# A helical minibinder against a GYD domain-containing protein

Target, a GYD domain-containing protein from Pseudomonadota: MALETYLVQVAFTAEAMAGLVKHPENRLSSMIPIVEKMGGKFIGSWISFGEYDSIAVIEMPDHVHIKAFSMAAMAGGGLRHFHITPMISFEKGVEAMKLAGSLAYQAPQED

Starting binder, 76 residues: SAQEELERTMEALKLLIEFFQGFFEIFIEAIVFRATERAGGKLTEEEKEEIRRRYREAAKAAAEAALAEIRVLLSS

Computed backbone of the complex, before any changes:
């Protein structure tokens, strides 16, 4: 079964951020086996600027798995926001562009 | 089996909850600090530990409730 790809953006609570500043560490190594145990794949993670503190790209078997992931993450605490953007490959995007183009050419009606 | 995959996923989600609960310990210490200030510095170590115990139990109960709901979601 093909995996679906998601952009995940998280924002920490002030308390969680204070904890990271007091005890800085890269916790990414703990996330990789968790995602794999769910049948997914951890692609990468970055610290981000702006409204969100961190982003990740992960693959999951389906939308229910990524939703369960977000529910568990939020239930654990320390996050004030967890945003999920499903993504498709550029090749799938080209397929969507071709479909859109064919719909535009099929406008004539018969009466 | 489908049941074995569900249990593996539930175990992973427990680990994810525990991962994020690490931030919760910083919160508990802030609560203990504020309670100590409100008492004029007069909380005993036993009273501080009771506060910690109560908040940890609440976090555990919330996690168990969340996992129960997630299991229903994954089973439907």
């Amino acid at each position: 079964m093909a995996l679906e790809t998601y952009l995940v953006q998280v924002a920490f609570t002030a308390e969680a951020m204070a904890g990271l500043v007091k005890h800085p560490e890269n916790r990414l190594s703990s996330m990789i086996p968790i995602v794999e145990k769910m049948g997914g794949k951890f692609i990468g993670s970055w610290i981000s600027f702006g409204e969100y503190d961190s982003i990740a790209v992960i693959e999951m078997p389906d939308h229910v798995h990524i939703k369960a992931f977000s529910m568990a993450a939020m239930a654990g605490g320390g996050l004030r926001h967890f945003h999920i953007t499903p993504m498709i490959s550029f090749e799938k995007g080209v397929e969507a562009m071709k479909l859109a183009g064919s719909l535009a050419y099929q406008a004539p009606q018969e009466d | 089996s489908a049941q074995e995959e569900l249990e593996r996923t539930m175990e992973a989600l427990k680990l994810l909850i525990e991962f994020f609960q690490g931030f919760f310990e910083i919160f508990i210490e802030a609560i203990v600090f504020r309670a100590t200030e409100r008492a004029g510095g007069k909380l005993t170590e036993e009273e501080k530990e009771e506060i910690r115990r109560r908040y940890r139990e609440a976090a555990k109960a919330a996690a168990e409730a969340a996992l129960a709901e997630i299991r229903v979601l994954l089973s439907s």

The site was largely helical. Target residues M31, I34, M38, A68, F69, A72 and A73 formed a nonpolar surface, bordered by K37 and a loop from G77 to L79. Beyond it lay the target's F12, E15, A16 and L20. The binder laid its first helix across this site, while its second met target V64, A68, M71 and A72.

All structures and binding effects here were computed, not measured, and may be mistaken. Each design was built on, and compared with, the best so far: the incumbent.

## L to Q at position 16 and F to G at position 19

Binder L16 lay against target M31, I34, F69, A72 and A73, and binder F19 against target R27, S30 and M31. With both swapped, the binder ended up with far worse predicted binding and no reliable placement. Putting an amide among nonpolar groups and removing a ring could each have been responsible.

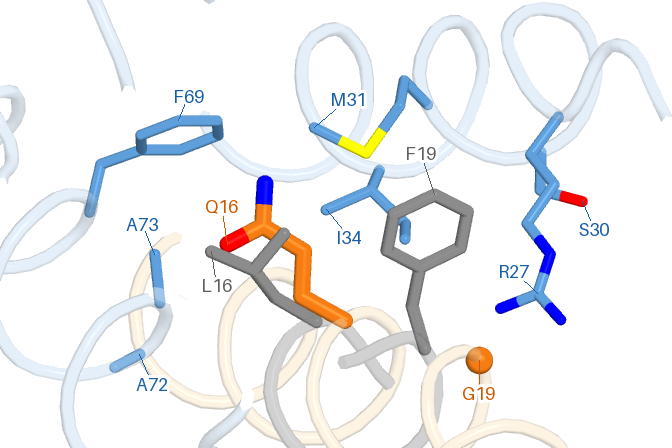
L to Q at position 16 and F to G at position 19, overlaid on the earlier pose, with old side chains gray, new ones orange and target residues, including R27, M31 and F69, blue. The close-ups each come from a single predicted structure, whose polar contacts are dashed; the text follows the consensus of the predictions, so the two can differ.

## R to W at position 8 and L to F at position 15

Binder R8 touched target K37, and binder L15 touched target I34. The two swaps were predicted to reduce affinity sharply. No dependable pose emerged. The aromatic rings may have crowded this edge of the site, but their effects could not be separated.

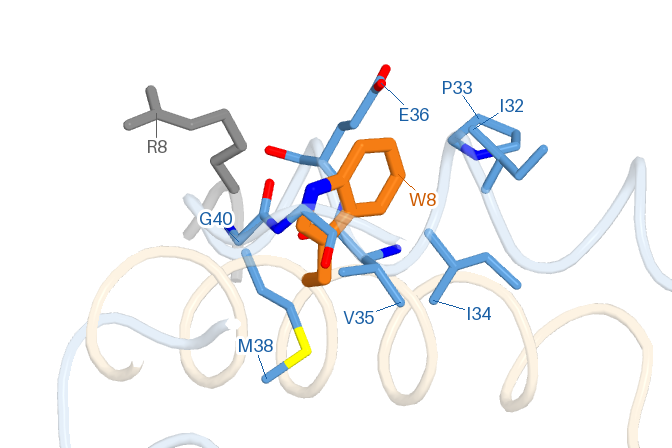
R to W at position 8, overlaid on the earlier pose, near target I34, E36 and M38.

## A to R at position 62

A62, on the binder's second helix, had no lasting contact with the target. Predicted binding was up with this swap, and the design became the incumbent. The arginine lay against target A75 and hydrogen-bonded to its backbone, so its reach probably supplied an anchor that alanine could not. Elsewhere, binder R34 gained a salt bridge to target E15, and binder I17 left target G76.

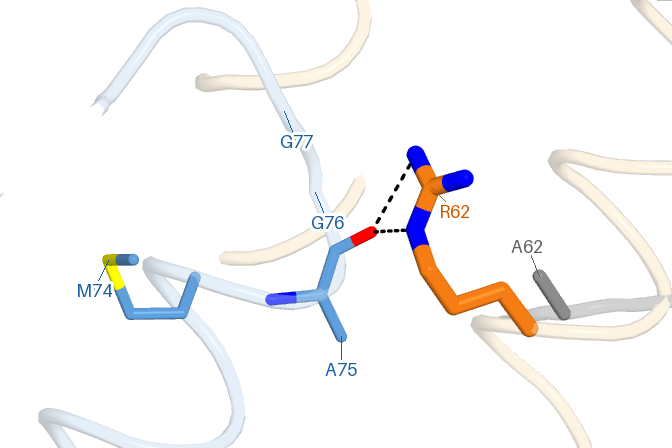
A to R at position 62, beside target M74, A75 and G76.

## F to Y at position 23

Binder F23 sat among target F12, A16, L20 and G78. When tyrosine replaced it, binding was expected to strengthen, and the swap was kept. The ring retained all these partners except G78, while binder L16 lost target A72. A hydroxyl may suit a partly exposed ring, but no new hydrogen bond appeared to explain the gain.

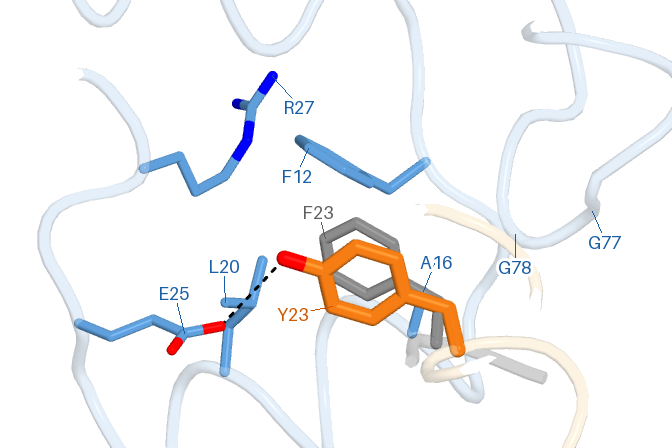
F to Y at position 23, among target F12, A16, L20 and G78.

## E to Q at position 69

E69, on the binder's second helix, only grazed target M71. With glutamine there, computed binding stayed about flat, and the incumbent stood. The new side chain grazed the same residue, suggesting that charge mattered little at this fringe.

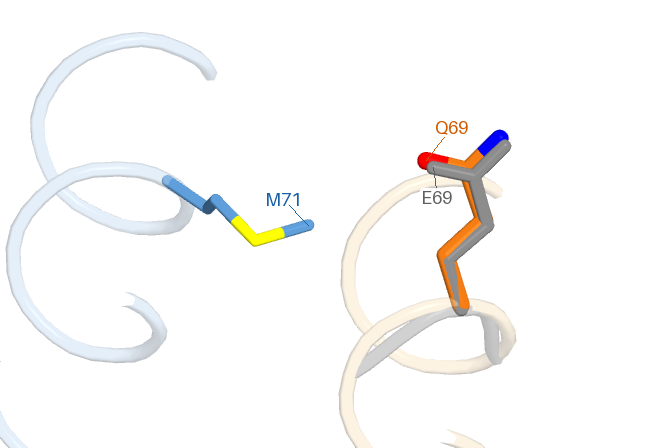
E to Q at position 69, near target M71.

## L to F at position 16

Binder L16 now touched target M31, I34, F69 and A73. With phenylalanine, modelled binding came out much weaker than the incumbent's. The ring kept those neighbors and added target A72. It was probably too bulky for the space, since a side chain can touch more while fitting less well.

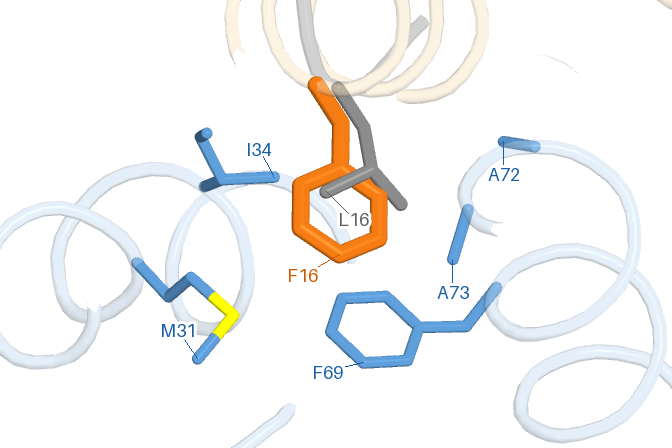
L to F at position 16, among target M31, I34, F69, A72 and A73.

## R to E at position 8 and T to L at position 9

Binder R8 and T9 rested on target K37 and M38, respectively. After these swaps, predicted binding ended up worse. The glutamate made no stable contact, despite the lysine's opposite charge. The leucine kept target M38 and reached H65, and other contacts shifted. Either the lost contact or the added bulk could have contributed.

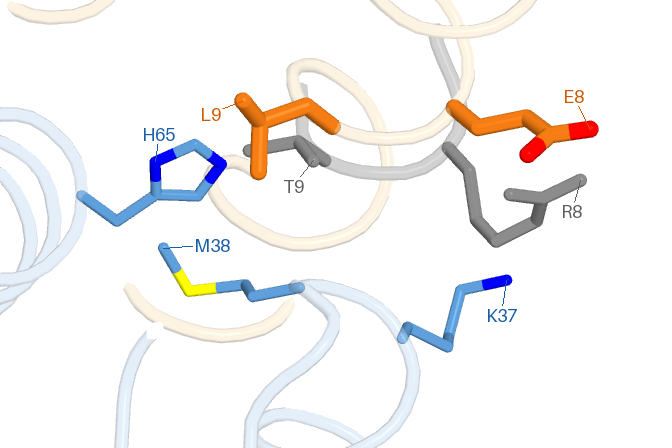
R to E at position 8 and T to L at position 9, near target K37, M38 and H65.

## F to V at position 20

Binder F20 nestled against target A73, G76 and L79. Valine was predicted to reduce affinity greatly. It touched only target G76 and G77. The hydrogen bond from binder Q21 to target G76 disappeared, as did binder R34's salt bridge. The ring had probably filled a hollow and helped seat the surrounding helix.

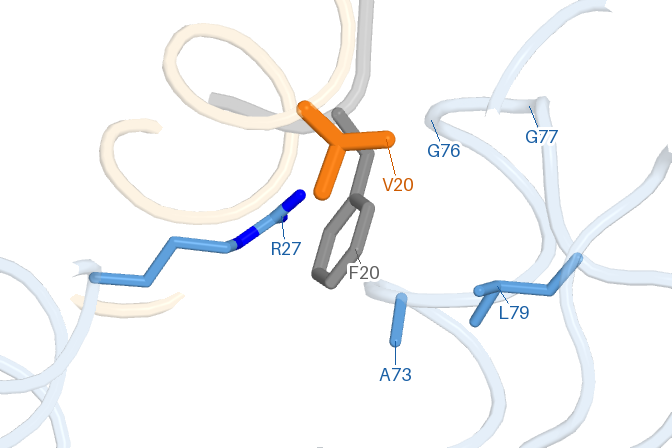
F to V at position 20, beside target A73, G76, G77 and L79.

## T to Y at position 9

Binder T9 lay against target M38. The prediction for tyrosine put binding far down. The new residue kept that contact, touched target H65 and hydrogen-bonded to its backbone, so the contacts alone did not explain the loss. Both designs that enlarged this position fell behind, suggesting limited room.

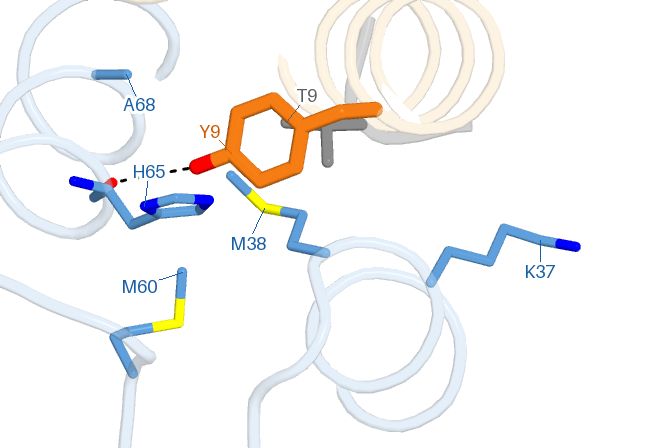
T to Y at position 9, near target M38 and H65.

## L to N at position 15

Binder L15 leaned on target I34. When asparagine took its place, binding was expected to weaken. The contact survived, but a polar amide was presumably a poorer partner for isoleucine than leucine's hydrocarbon had been.

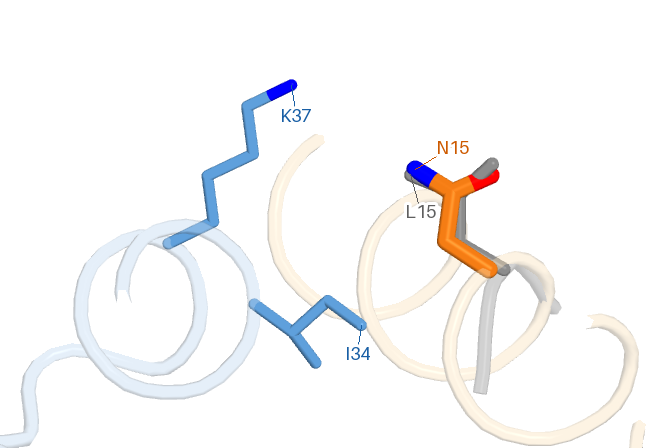
L to N at position 15, beside target I34 and K37.

## Q to H at position 21

Binder Q21 rested against target G76, and their backbones shared a hydrogen bond. With histidine in place, computed binding went down. The hydrogen bond remained, but the packing was lost. Flexible glutamine may have followed this surface more closely than a rigid ring could.

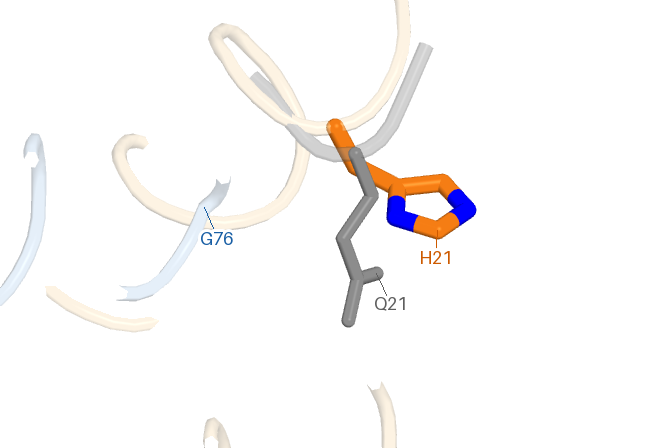
Q to H at position 21, next to target G76.

## L to E at position 13

Binder L13 fitted among target M38, A68 and A72. With glutamate, predicted binding came out far weaker than the incumbent's. The binder could no longer be placed with confidence. The likely cost was stripping water from a carboxylate where no neighbor could offset its charge.

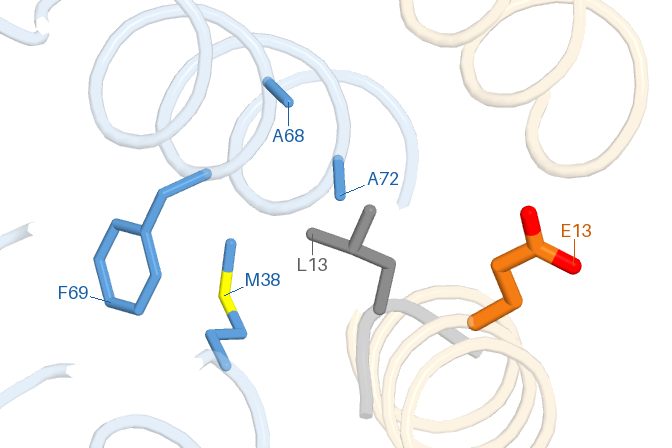
L to E at position 13, overlaid on the earlier pose, among target M38, A68, F69 and A72.

## F to A at position 27

Binder F27 touched target E15. With alanine, the binder ended up binding better in the prediction, and this design became the incumbent. The small side chain met both E15 and A16 of the target. Binder I31 reached target E15 and binder Y23 reached target R27, although some contacts farther along the helix lapsed, including binder T9's with target M38. Removing the ring may have let this end settle closer.

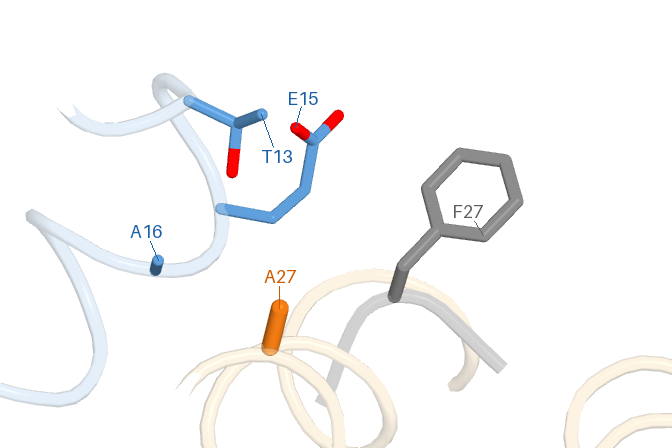
F to A at position 27, near target T13, E15 and A16.

## I to N at position 31 and R to I at position 62

Binder I31 lay on target E15, while binder R62 touched and hydrogen-bonded to target A75. Together, the swaps were predicted to reduce affinity severely. The asparagine only brushed its partner, and the isoleucine kept its contact without the hydrogen bond. That loss fitted the earlier benefit of arginine, but neither swap could be blamed alone.

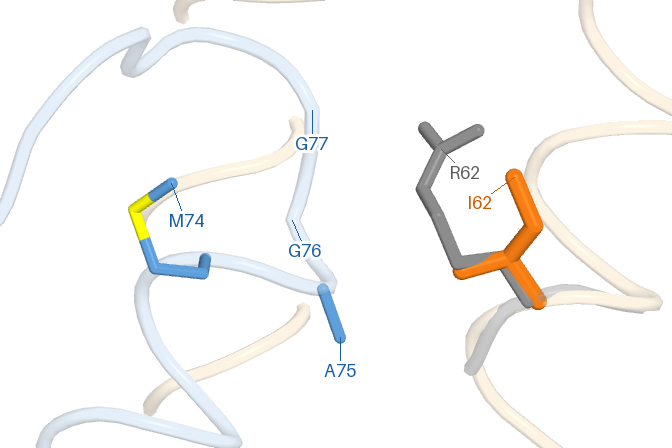
R to I at position 62, beside target M74, A75 and G76.

## L to V at position 16

In the incumbent, binder L16 contacted target M31, I34, F69 and A72. For valine, modelled binding was up, and the swap was carried forward. It sat on target F69, A72 and A73, and binder L13 regained target A72. Set beside the phenylalanine result, this suggested a tight, nonpolar space suited to a compact side chain.

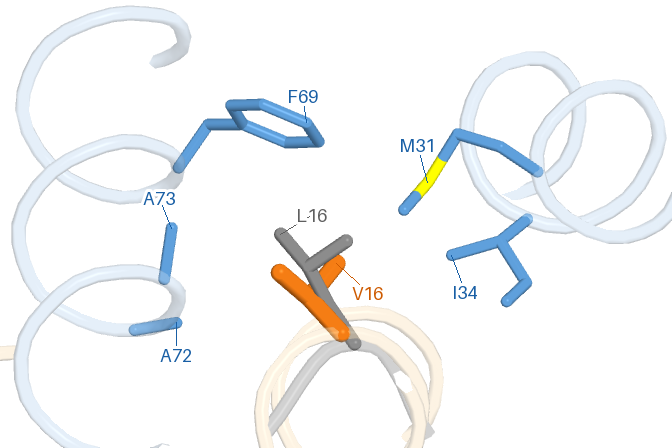
L to V at position 16, among target M31, I34, F69, A72 and A73.

## R to G at position 8

Binder R8 still rested on target K37. When its side chain was removed, binding was expected to remain about the same, and the incumbent kept its arginine. Glycine scarcely reached the lysine, implying that the contact contributed little. Its loss was therefore unlikely to be the whole explanation for the earlier paired swaps involving this position.

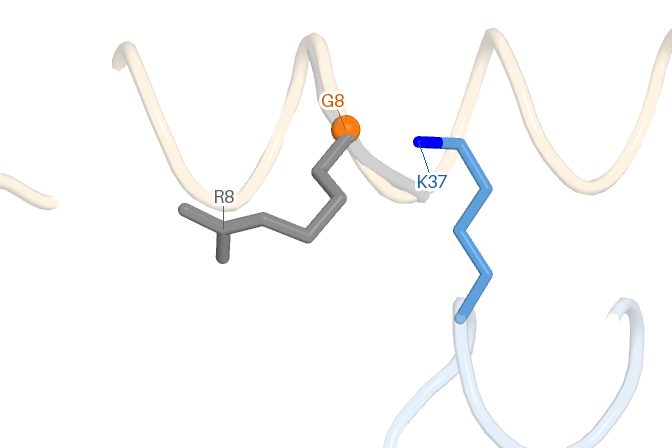
R to G at position 8, near target K37.

## I to L at position 26 and A to V at position 30

Binder I26 touched target G19, and binder A30 touched target E15. With both swaps, predicted binding went up, giving a new incumbent. The leucine spanned target G19, L20 and H23, and the valine met target A18, while binder F20 lost target G76. Broader coverage of this end of the site probably helped, though neither swap was tested alone.

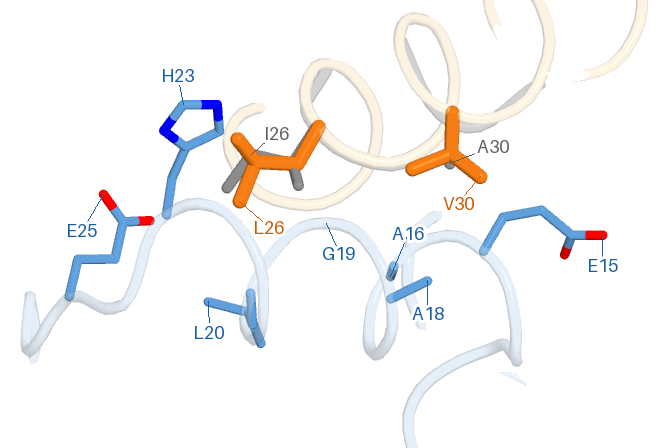
I to L at position 26 and A to V at position 30, near target E15, A18, G19, L20 and H23.

## The best design and what the target favored

Best design: SAQEELERTMEALKLVIEFFQGYFELAIEVIVFRATERAGGKLTEEEKEEIRRRYREAAKARAEAALAEIRVLLSS

This binder carried L to V at position 16, F to Y at 23, I to L at 26, F to A at 27, A to V at 30 and A to R at 62. It was predicted to bind far better than the start, and its interface was modelled with confidence.

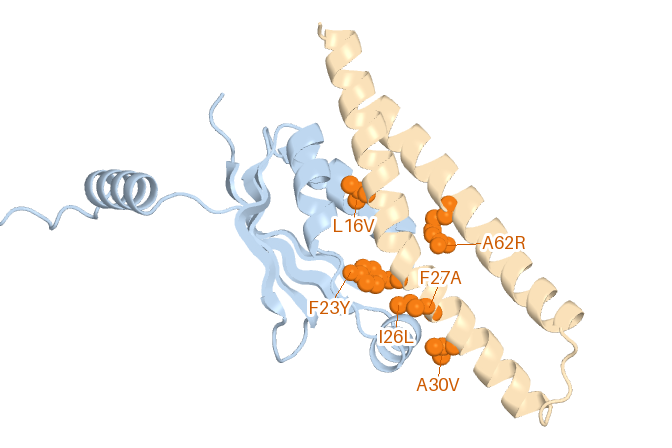
The final complex, with the target pale blue, the binder pale orange and side chains that differ from the start as orange spheres.

The predictions favored a nonpolar face on the binder's first helix, with size matched to each position. Its core comprised leucine at 13 against target M38, A68 and A72, leucine at 15 against target I34, compact valine at 16, and phenylalanine at 20 reaching target L79. Binder F19 also covered target R27 and M31, but was never changed alone.

Farther along, they favored glutamine over histidine at 21, tyrosine at 23, alanine at 27, and the pair of leucine at 26 and valine at 30. Polar anchors came from binder R62, bonded to the backbone of target A75, and from the untested binder R34, paired with target E15. Binder position 8 tolerated glycine, and 69 tolerated glutamine.

The predictions argued against charge at binder position 13, a polar side chain at 15, large rings at 9, 16 and 27, and a small side chain at 20.